User: What surface of the target does this minibinder cover? Here are the sequences.

Target, a DUF86 domain-containing protein from Brevundimonas: MNPTDRADILRLEQISDLLDSFQRDFGGMTRAAFAASPLHQDAATHRLMHIGEKTNHLSDDLKARHPDIPWREMKGFRHIAAHAYERVSPDLVWTTMTGRLGPVRDMVTAELGRDAERAAQDRAGLDPER

Starting binder: MSKREMIAEYIEENPDEIVEIAKKDEKAFNKILRILAFLMFGKSGGDKLDEYLEELYESVDAESLREFLQKVLKA

The two are predicted to dock like this:
């Protein structure tokens, strides 16, 4: 595996951990509870910014496999939001973390699955007829 | 060129201008982010995007951004 592919896999694993952390730490929280908690708002915003940075640094080859993900818009969002984290609307943070990370999760799952299948093929010397 | 592509290209080509507008105007800051979040996660289909673009146009003072928004809304 070349260094670029290894770096992508490491970033995807970090993104996966961040995505899992939302369910772990915010699961079961209501919109009203979130709106009343600057602590949770700050944590969610920070984690979204981390996911954005890691997705921005994924390789062009990986991004080309997922043309339905809006990579340019994600980069623009992070660029603007990073200048004033405290001003990002709590409602926007809530809607993003509760309903809008699915495509990122799907991409992460697909790419990590692709790597696992490649590794299994290498060990077995098989062409995967699927 | 689609509205999504026009908006993404404008932000990519004018990153400092957009940031300065957003810094001076808290309402514009969140309206710009709302548009980007819609483009990242919303389905295609223009009525909601047009509504968001019109609301940004009505709230922003910067002539260059207003001119761009008029162009996008016309497309």
């Amino acid at each position: 595996m070349n260094p670029t592919d290894r770096a992508d896999i490491l970033r995807l694993e970090q993104i996966s951990d961040l995505l899992d952390s939302f369910q772990r730490d915010f699961g079961g929280m209501t919109r009203a509870a979130f709106a009343a908690s600057p602590l949770h708002q700050d944590a969610a915003t920070h984690r979204l910014m981390h996911i954005g940075e890691k997705t921005n640094h994924l390789s062009d080859d990986l991004k080309a496999r997922h043309p339905d993900i809006p990579w340019r818009e994600m980069k623009g969002f992070r660029h603007i939001a990073a200048h004033a984290y405290e001003r990002v609307s709590p409602d926007l943070v809530w809607t993003t973390m509760t309903g809008r990370l699915g495509p990122v999760r799907d991409m992460v799952t697909a790419e990590l699955g692709r790597d696992a299948e490649r590794a299994a093929q290498d060990r077995a010397g098989l062409d995967p007829e699927r | 060129m689609s509205k999504r592509e026009m908006i993404a290209e404008y932000i990519e080509e004018n990153p400092d201008e957009i940031v300065e507008i957003a810094k001076k105007d808290e309402k514009a800051f969140n309206k710009i982010l709302r548009i980007l979040a819609f483009l990242m996660f919303g389905k295609s289909g223009g009525d909601k995007l047009d509504e968001y673009l019109e609301e940004l146009y009505e709230s922003v003072d910067a002539e260059s951004l207003r001119e761009f928004l008029q162009k996008v809304l016309k497309a």

Advisor: It covers a mostly helical patch. The target's Phe77, Ile80, Ala81, Val88 and Leu92 form a hydrophobic center, bordered by its charged Arg72, Glu73, Arg87 and Arg100. The binder's third helix lies across the center, and its first two helices reach the edges.

All structures here, and every verdict on binding, come from computation rather than measurement. Each variant is compared with the template, the best design so far. Mutations are always in the binder, and the residues they touch are the target's.

User: What happens with E26D, I32W, L36W and L39H together?

Advisor: In the binder's third helix, Glu26 rests against the target's Arg87, Ile32 grazes Ile80, Leu36 meets Phe77 and Leu39 meets Glu73. Predicted binding is sharply reduced, and no reliable docking emerges. Two tryptophans may crowd the interface, but the mutations cannot be judged separately.

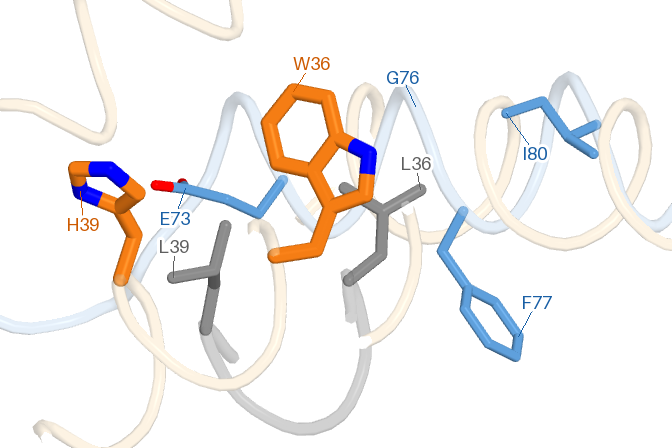
L39H and L36W laid onto the earlier pose near Glu73, Gly76, Phe77 and Ile80, with old side chains gray, new ones orange and target residues blue. Dashes in these pictures mark polar contacts in a single prediction; some don't hold up in repeat predictions, and the text doesn't count them.

User: And F41G?

Advisor: Phe41, at the end of the third helix, lies against the target's Thr96 and Arg100. The modelled interface improves greatly, and this becomes the template. Gly41 only brushes Arg100, while the binder's Leu36 gains contact with the target's Gly76. Perhaps removing the ring lets the helix settle more closely.

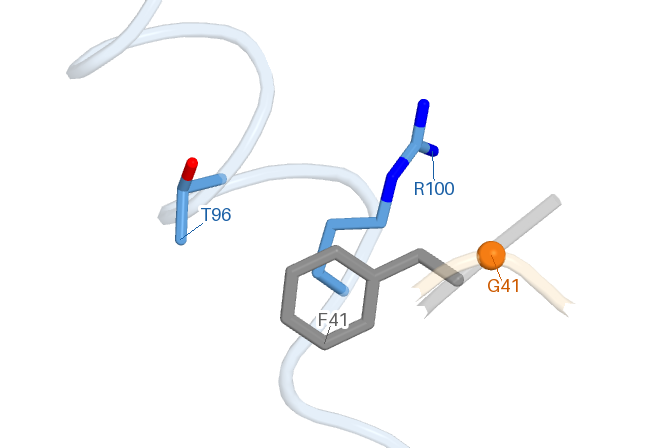
F41G beside the target's Thr96 and Arg100.

User: What does A22E do?

Advisor: Ala22, in the second helix, lightly touches the target's Ile80 and Arg87. The variant comes out behind in the prediction. Glu22 contacts Ala84 and forms a salt bridge and a backbone hydrogen bond with Arg87. However, the binder's Val19 loses His79, and its Lys23 loses a backbone hydrogen bond to Arg87. The new charge pair may come at the cost of displacing its neighbors.

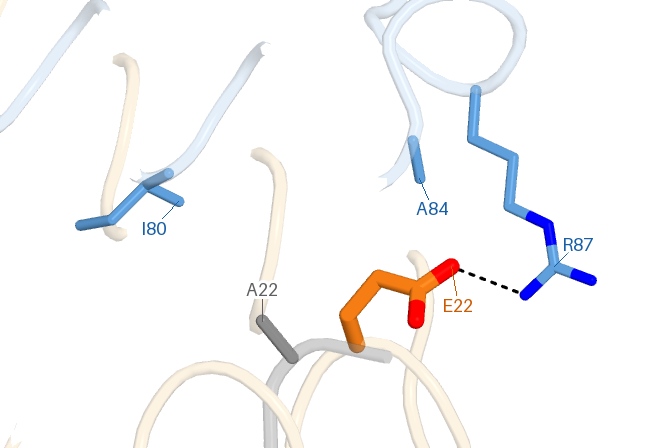
A22E with the target's Ile80, Ala84 and Arg87.

User: How about K23D, E26Y, L33Q and G41W?

Advisor: Lys23 touches the target's His83 and bonds to Arg87, which Glu26 also contacts. Leu33 nestles among Phe77, Ile80, Ala81, Val88 and Leu92, and Gly41 skims Arg100. The combination underperforms badly in silico, leaving its placement uncertain. A polar glutamine in the hydrophobic center and renewed bulk at position 41 are both plausible causes.

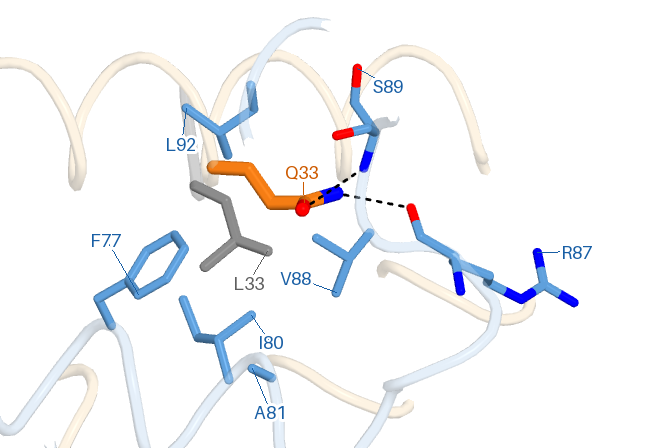
L33Q amid the target's Phe77, Ile80, Ala81, Arg87, Val88, Ser89 and Leu92.

User: What about K43Y?

Advisor: Lys43 sits in the loop after the third helix, without lasting contact with the target. The mutation is predicted to boost binding and is carried forward. Tyr43 makes only glancing contact with Arg100, which hardly explains the gain. Removing a positive charge near that arginine might help.

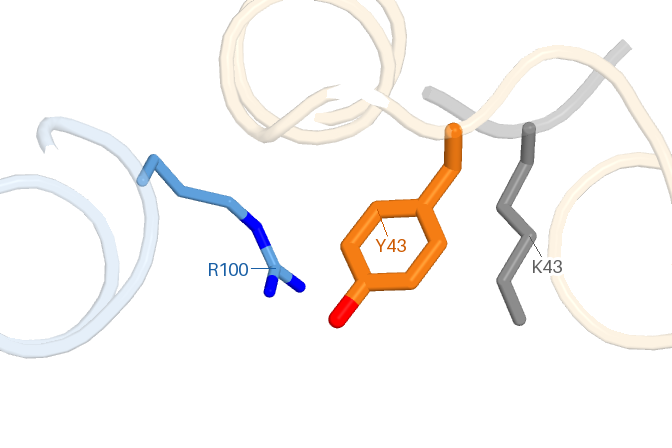
K43Y near the target's Arg100.

User: How does E12D fare?

Advisor: Glu12, in the first helix, leans on the target's Arg72 and forms a salt bridge with it. Predicted binding is essentially unchanged, so the template keeps glutamate. Asp12 preserves both interactions, suggesting that a shorter acid reaches well enough.

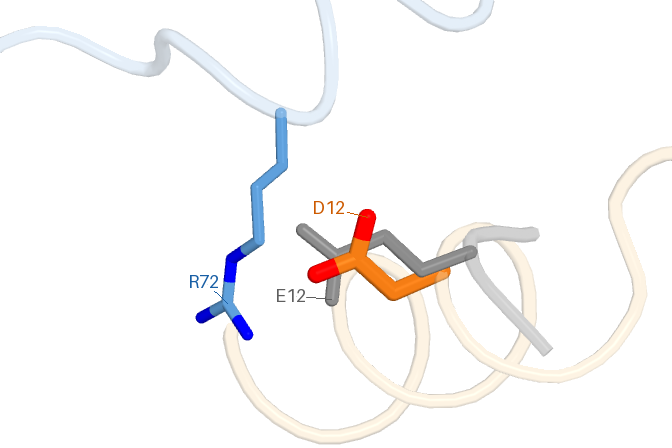
E12D facing the target's Arg72.

User: And N30Y?

Advisor: Asn30, in the third helix, hydrogen-bonds to the backbone of the target's Arg87 and Ser89 and touches Val88 and Ser89. The modelled interface deteriorates severely, with no dependable bound arrangement. A compact amide suits the exposed backbone of this loop, and tyrosine is probably too large to reproduce those bonds.

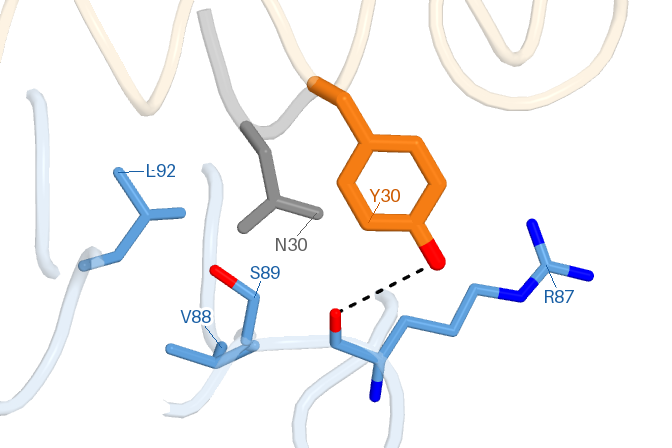
N30Y by the target's Arg87, Val88, Ser89 and Leu92.

User: What comes of F29H?

Advisor: Phe29, also in the third helix, spans the target's Ile80, Ala81, Ala84, Arg87 and Val88. The mutation is predicted to diminish binding. His29 keeps only Arg87 and Val88, so the smaller, more polar ring apparently covers this largely nonpolar hollow less well.

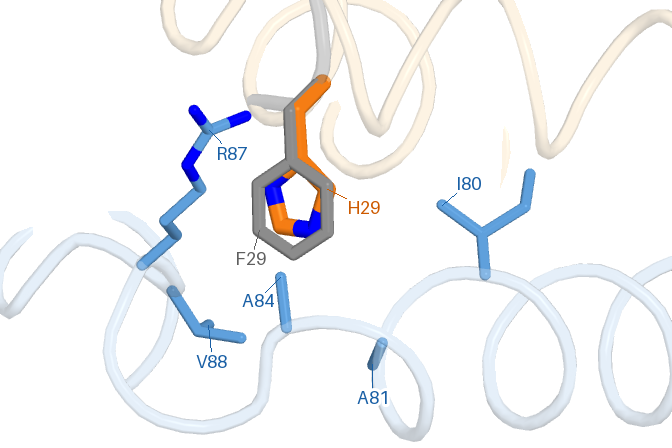
F29H among the target's Ile80, Ala81, Ala84, Arg87 and Val88.

User: What if E5D, A8L, E26S and A37L are combined?

Advisor: In the first helix, Glu5 grazes the target's Arg72 and Ala8 rests on it. In the third, Glu26 contacts Arg87 and Ala37 contacts Phe77. The variant outperforms the template in silico and replaces it.

Asp5 forms a salt bridge with Arg72, Leu8 covers Arg72 and Glu73, and Ser26 all but leaves Arg87. Leu37 extends from Phe77 to Leu92, Thr95, Thr96 and Arg100, with a backbone hydrogen bond to the last. Elsewhere, the binder's Asn30 and Arg34 pick up Leu92 as its Leu33 lets go, its Met40 gains Pro70, and its Leu36 and Leu39 lose Glu73. Better filling around position 37 is a plausible reason, though no mutation can be credited alone.

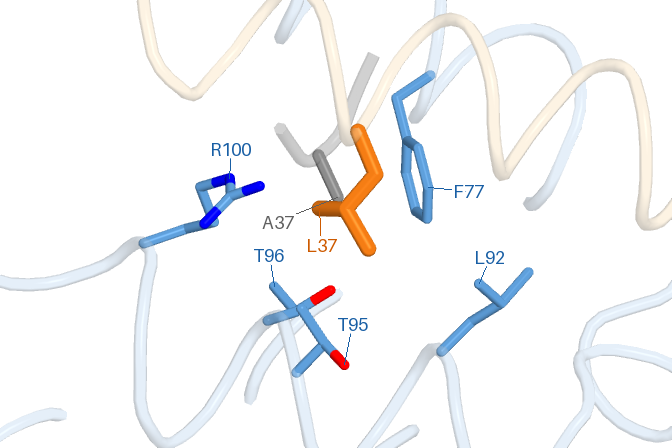
A37L with the target's Phe77, Leu92, Thr95, Thr96 and Arg100.

User: What about L8I, E9D, L33M and L36K?

Advisor: Leu8 lies over the target's Arg72 and Glu73, and Glu9 brushes Arg72. Leu33 sits against Phe77, Ile80, Ala81 and Val88, and Leu36 against Gly76 and Phe77. This set comes out far behind in the prediction, without a trustworthy complex. Burying lysine's charge beside Phe77 could be costly, but the other mutations may contribute.

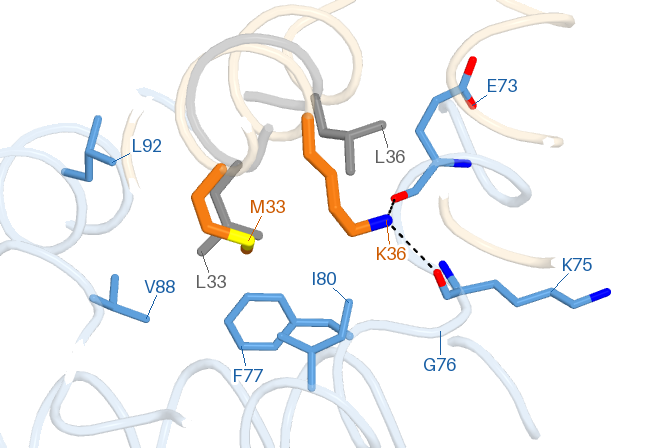
L33M and L36K near the target's Glu73, Lys75, Gly76, Phe77, Ile80, Val88 and Leu92.

User: And R4L, A22E, L33A and L37I?

Advisor: Arg4 forms a salt bridge with the target's Glu73, and Ala22 has a backbone hydrogen bond to Arg87. Leu33 and Leu37 flank Phe77 in the hydrophobic center. Predicted binding is greatly reduced, and the binder finds no convincing position. A22E was already unfavorable alone, while alanine at 33 probably leaves a cavity and isoleucine at 37 changes the fit.

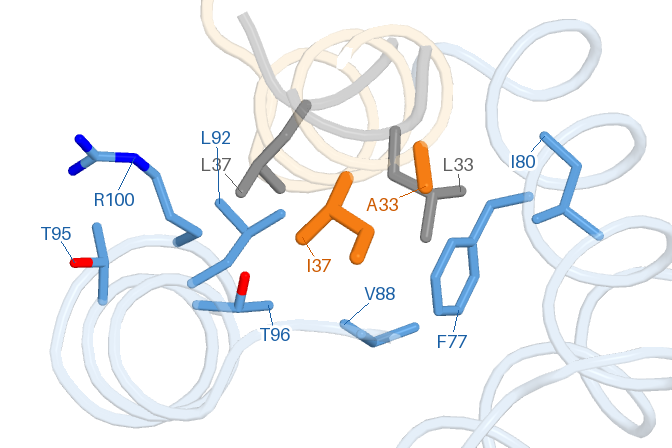
L37I and L33A with the target's Phe77, Ile80, Val88, Leu92, Thr95, Thr96 and Arg100.

User: How does R4Y compare?

Advisor: Arg4, in the first helix, pairs with the target's Glu73 but also lies near the like-charged Arg72. The variant underperforms in silico. Tyr4 touches Glu73 and hydrogen-bonds to it, but the salt bridge is gone. That attraction seems to be worth more than relief from the nearby repulsion.

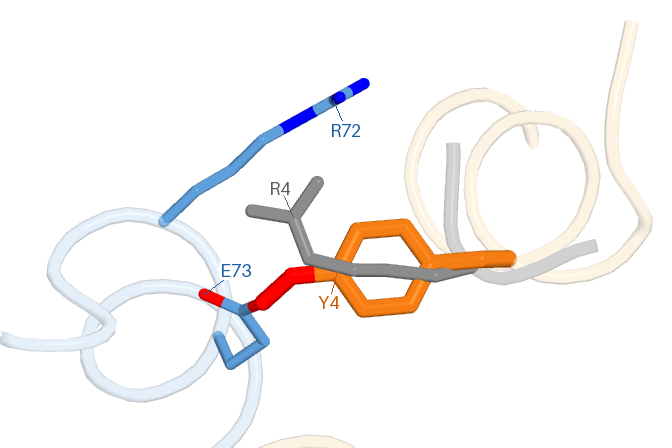
R4Y beside the target's Arg72 and Glu73.

User: What happens with L8I, E12Q, F29A and R34I?

Advisor: Leu8 and Glu12 both engage the target's Arg72, Phe29 fills the hollow between Ile80 and Val88, and Arg34 leans on Leu92. The modelled interface deteriorates drastically, and the pose is too uncertain to read. Losing the ring at 29 is a likely factor, given the histidine result, and glutamine cannot keep the salt bridge. Their shares are unknown.

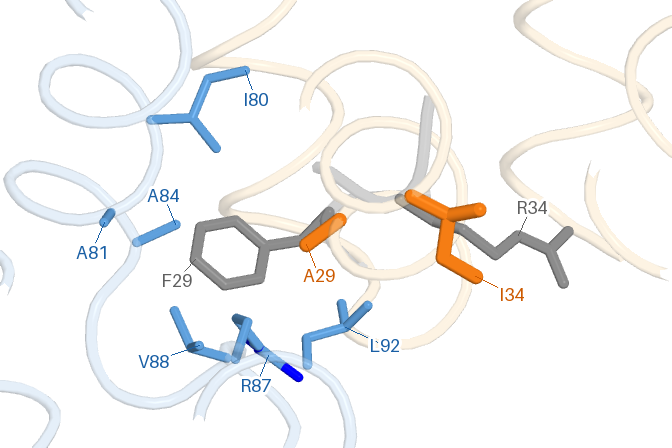
F29A and R34I near the target's Ile80, Ala81, Ala84, Arg87, Val88 and Leu92.

User: And E12P, F29Y, N30Q and L36F?

Advisor: Glu12 pairs with the target's Arg72, Phe29 occupies its hollow, Asn30 bonds to the backbone of Arg87 and Ser89, and Leu36 covers Gly76 and Phe77. Together the mutations are predicted to diminish binding steeply, and no credible docking results. Proline may disrupt the first helix, while the other three enlarge side chains in snug places. None is isolated here.

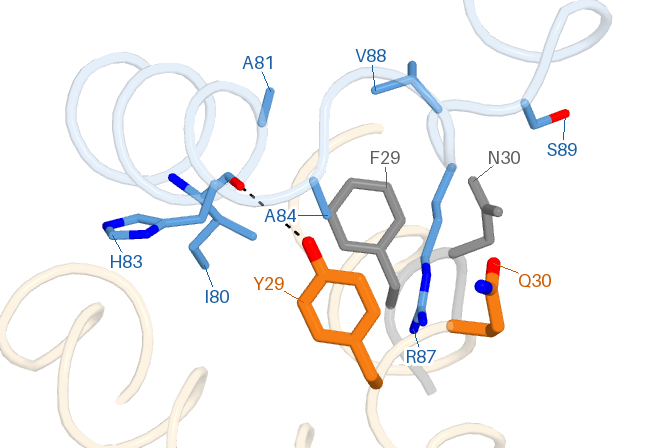
F29Y and N30Q by the target's Ile80, Ala81, His83, Ala84, Arg87, Val88 and Ser89.

User: What does M40F do?

Advisor: Met40, late in the third helix, fits among the target's Pro70, Glu73, Met74 and Phe77. The variant falls far behind in the prediction. Phe40 keeps Pro70 and Met74 and reaches Arg100, but loses Glu73 and Phe77. The binder's Val19 also loses His79, and its Leu36 loses Gly76. A rigid ring seems to shift the binder where flexible methionine conforms.

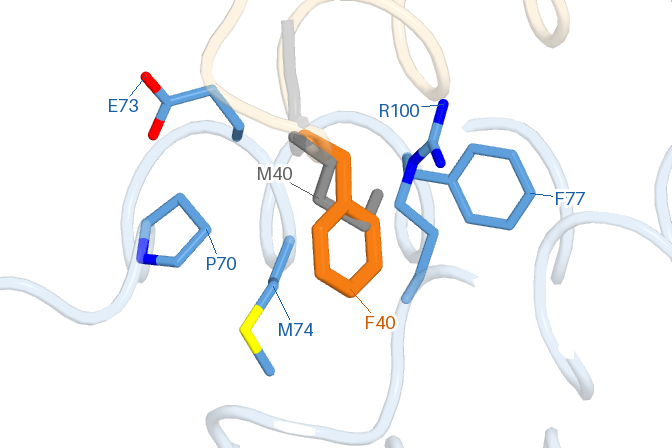
M40F among the target's Pro70, Glu73, Met74, Phe77 and Arg100.

User: How about L36E?

Advisor: Leu36 lies over the target's Gly76 and Phe77. Predicted binding is heavily reduced. Glu36 still touches both, so the contacts alone do not explain the drop. The likely cost is pulling a carboxylate out of water onto a nonpolar surface, near the target's acidic Glu73.

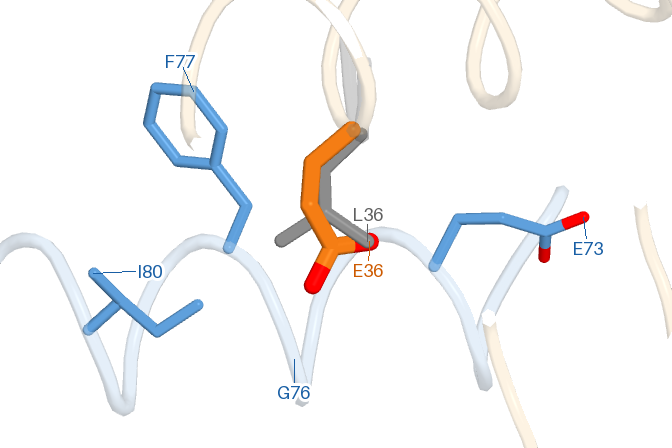
L36E with the target's Glu73, Gly76, Phe77 and Ile80.

User: And E12T?

Advisor: Glu12 holds its salt bridge to the target's Arg72. With threonine, the modelled interface deteriorates. Thr12 makes no persistent contact with the target. Since aspartate was tolerated, negative charge appears to matter more here than the exact length of the side chain.

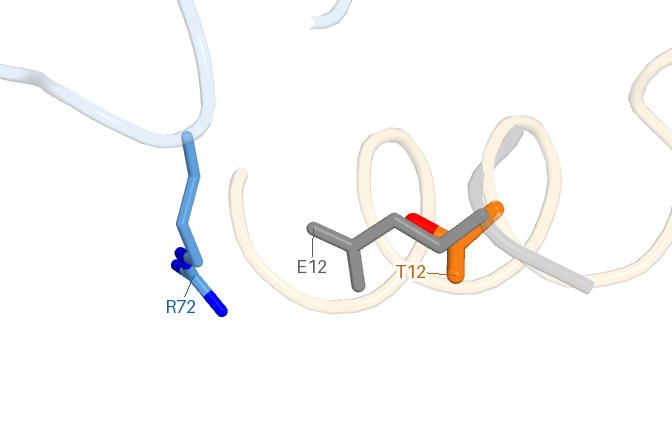
E12T opposite the target's Arg72.

User: Which design is best overall, and what does this target want from a binder?

Advisor: The best carries F41G and K43Y, plus E5D, A8L, E26S and A37L. It comes out far ahead of the start in the prediction, with a confidently modelled interface.

Final binder: MSKRDMILEYIEENPDEIVEIAKKDSKAFNKILRILLFLMGGYSGGDKLDEYLEELYESVDAESLREFLQKVLKA

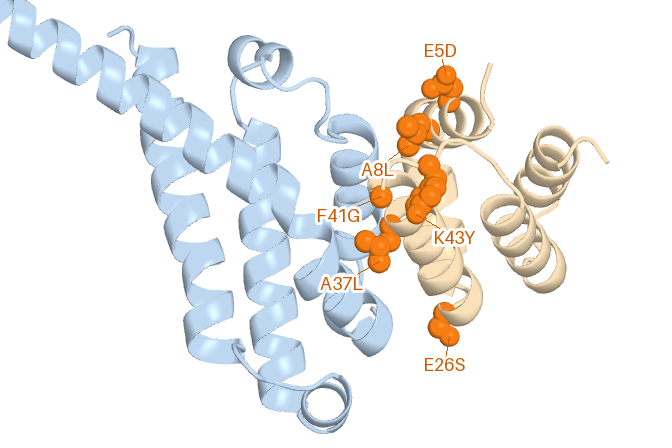
The final complex, with the target pale blue, the binder pale orange and side chains that differ from the start as orange spheres.

The predictions favor a closely fitted nonpolar face on the binder's third helix. That means phenylalanine at 29 over the target's Ile80 and Val88, with leucine at 36 and flexible methionine at 40 around its Phe77. Leucines at 33 and 37 complete the face, though they were varied only alongside other positions. Asn30 supplies a compact amide for the target's loop backbone.

At the edge, the predictions favor complementary charges: arginine at 4 for the target's Glu73, and an acid at 12 for its Arg72, which the binder's Asp5 also reaches. They prefer glycine to phenylalanine at 41 and tyrosine to lysine at 43. They argue against burying an acid at 36, placing bulky rings at 30 or 40, putting a smaller polar ring at 29, or adding a salt bridge at 22 at the expense of neighboring contacts.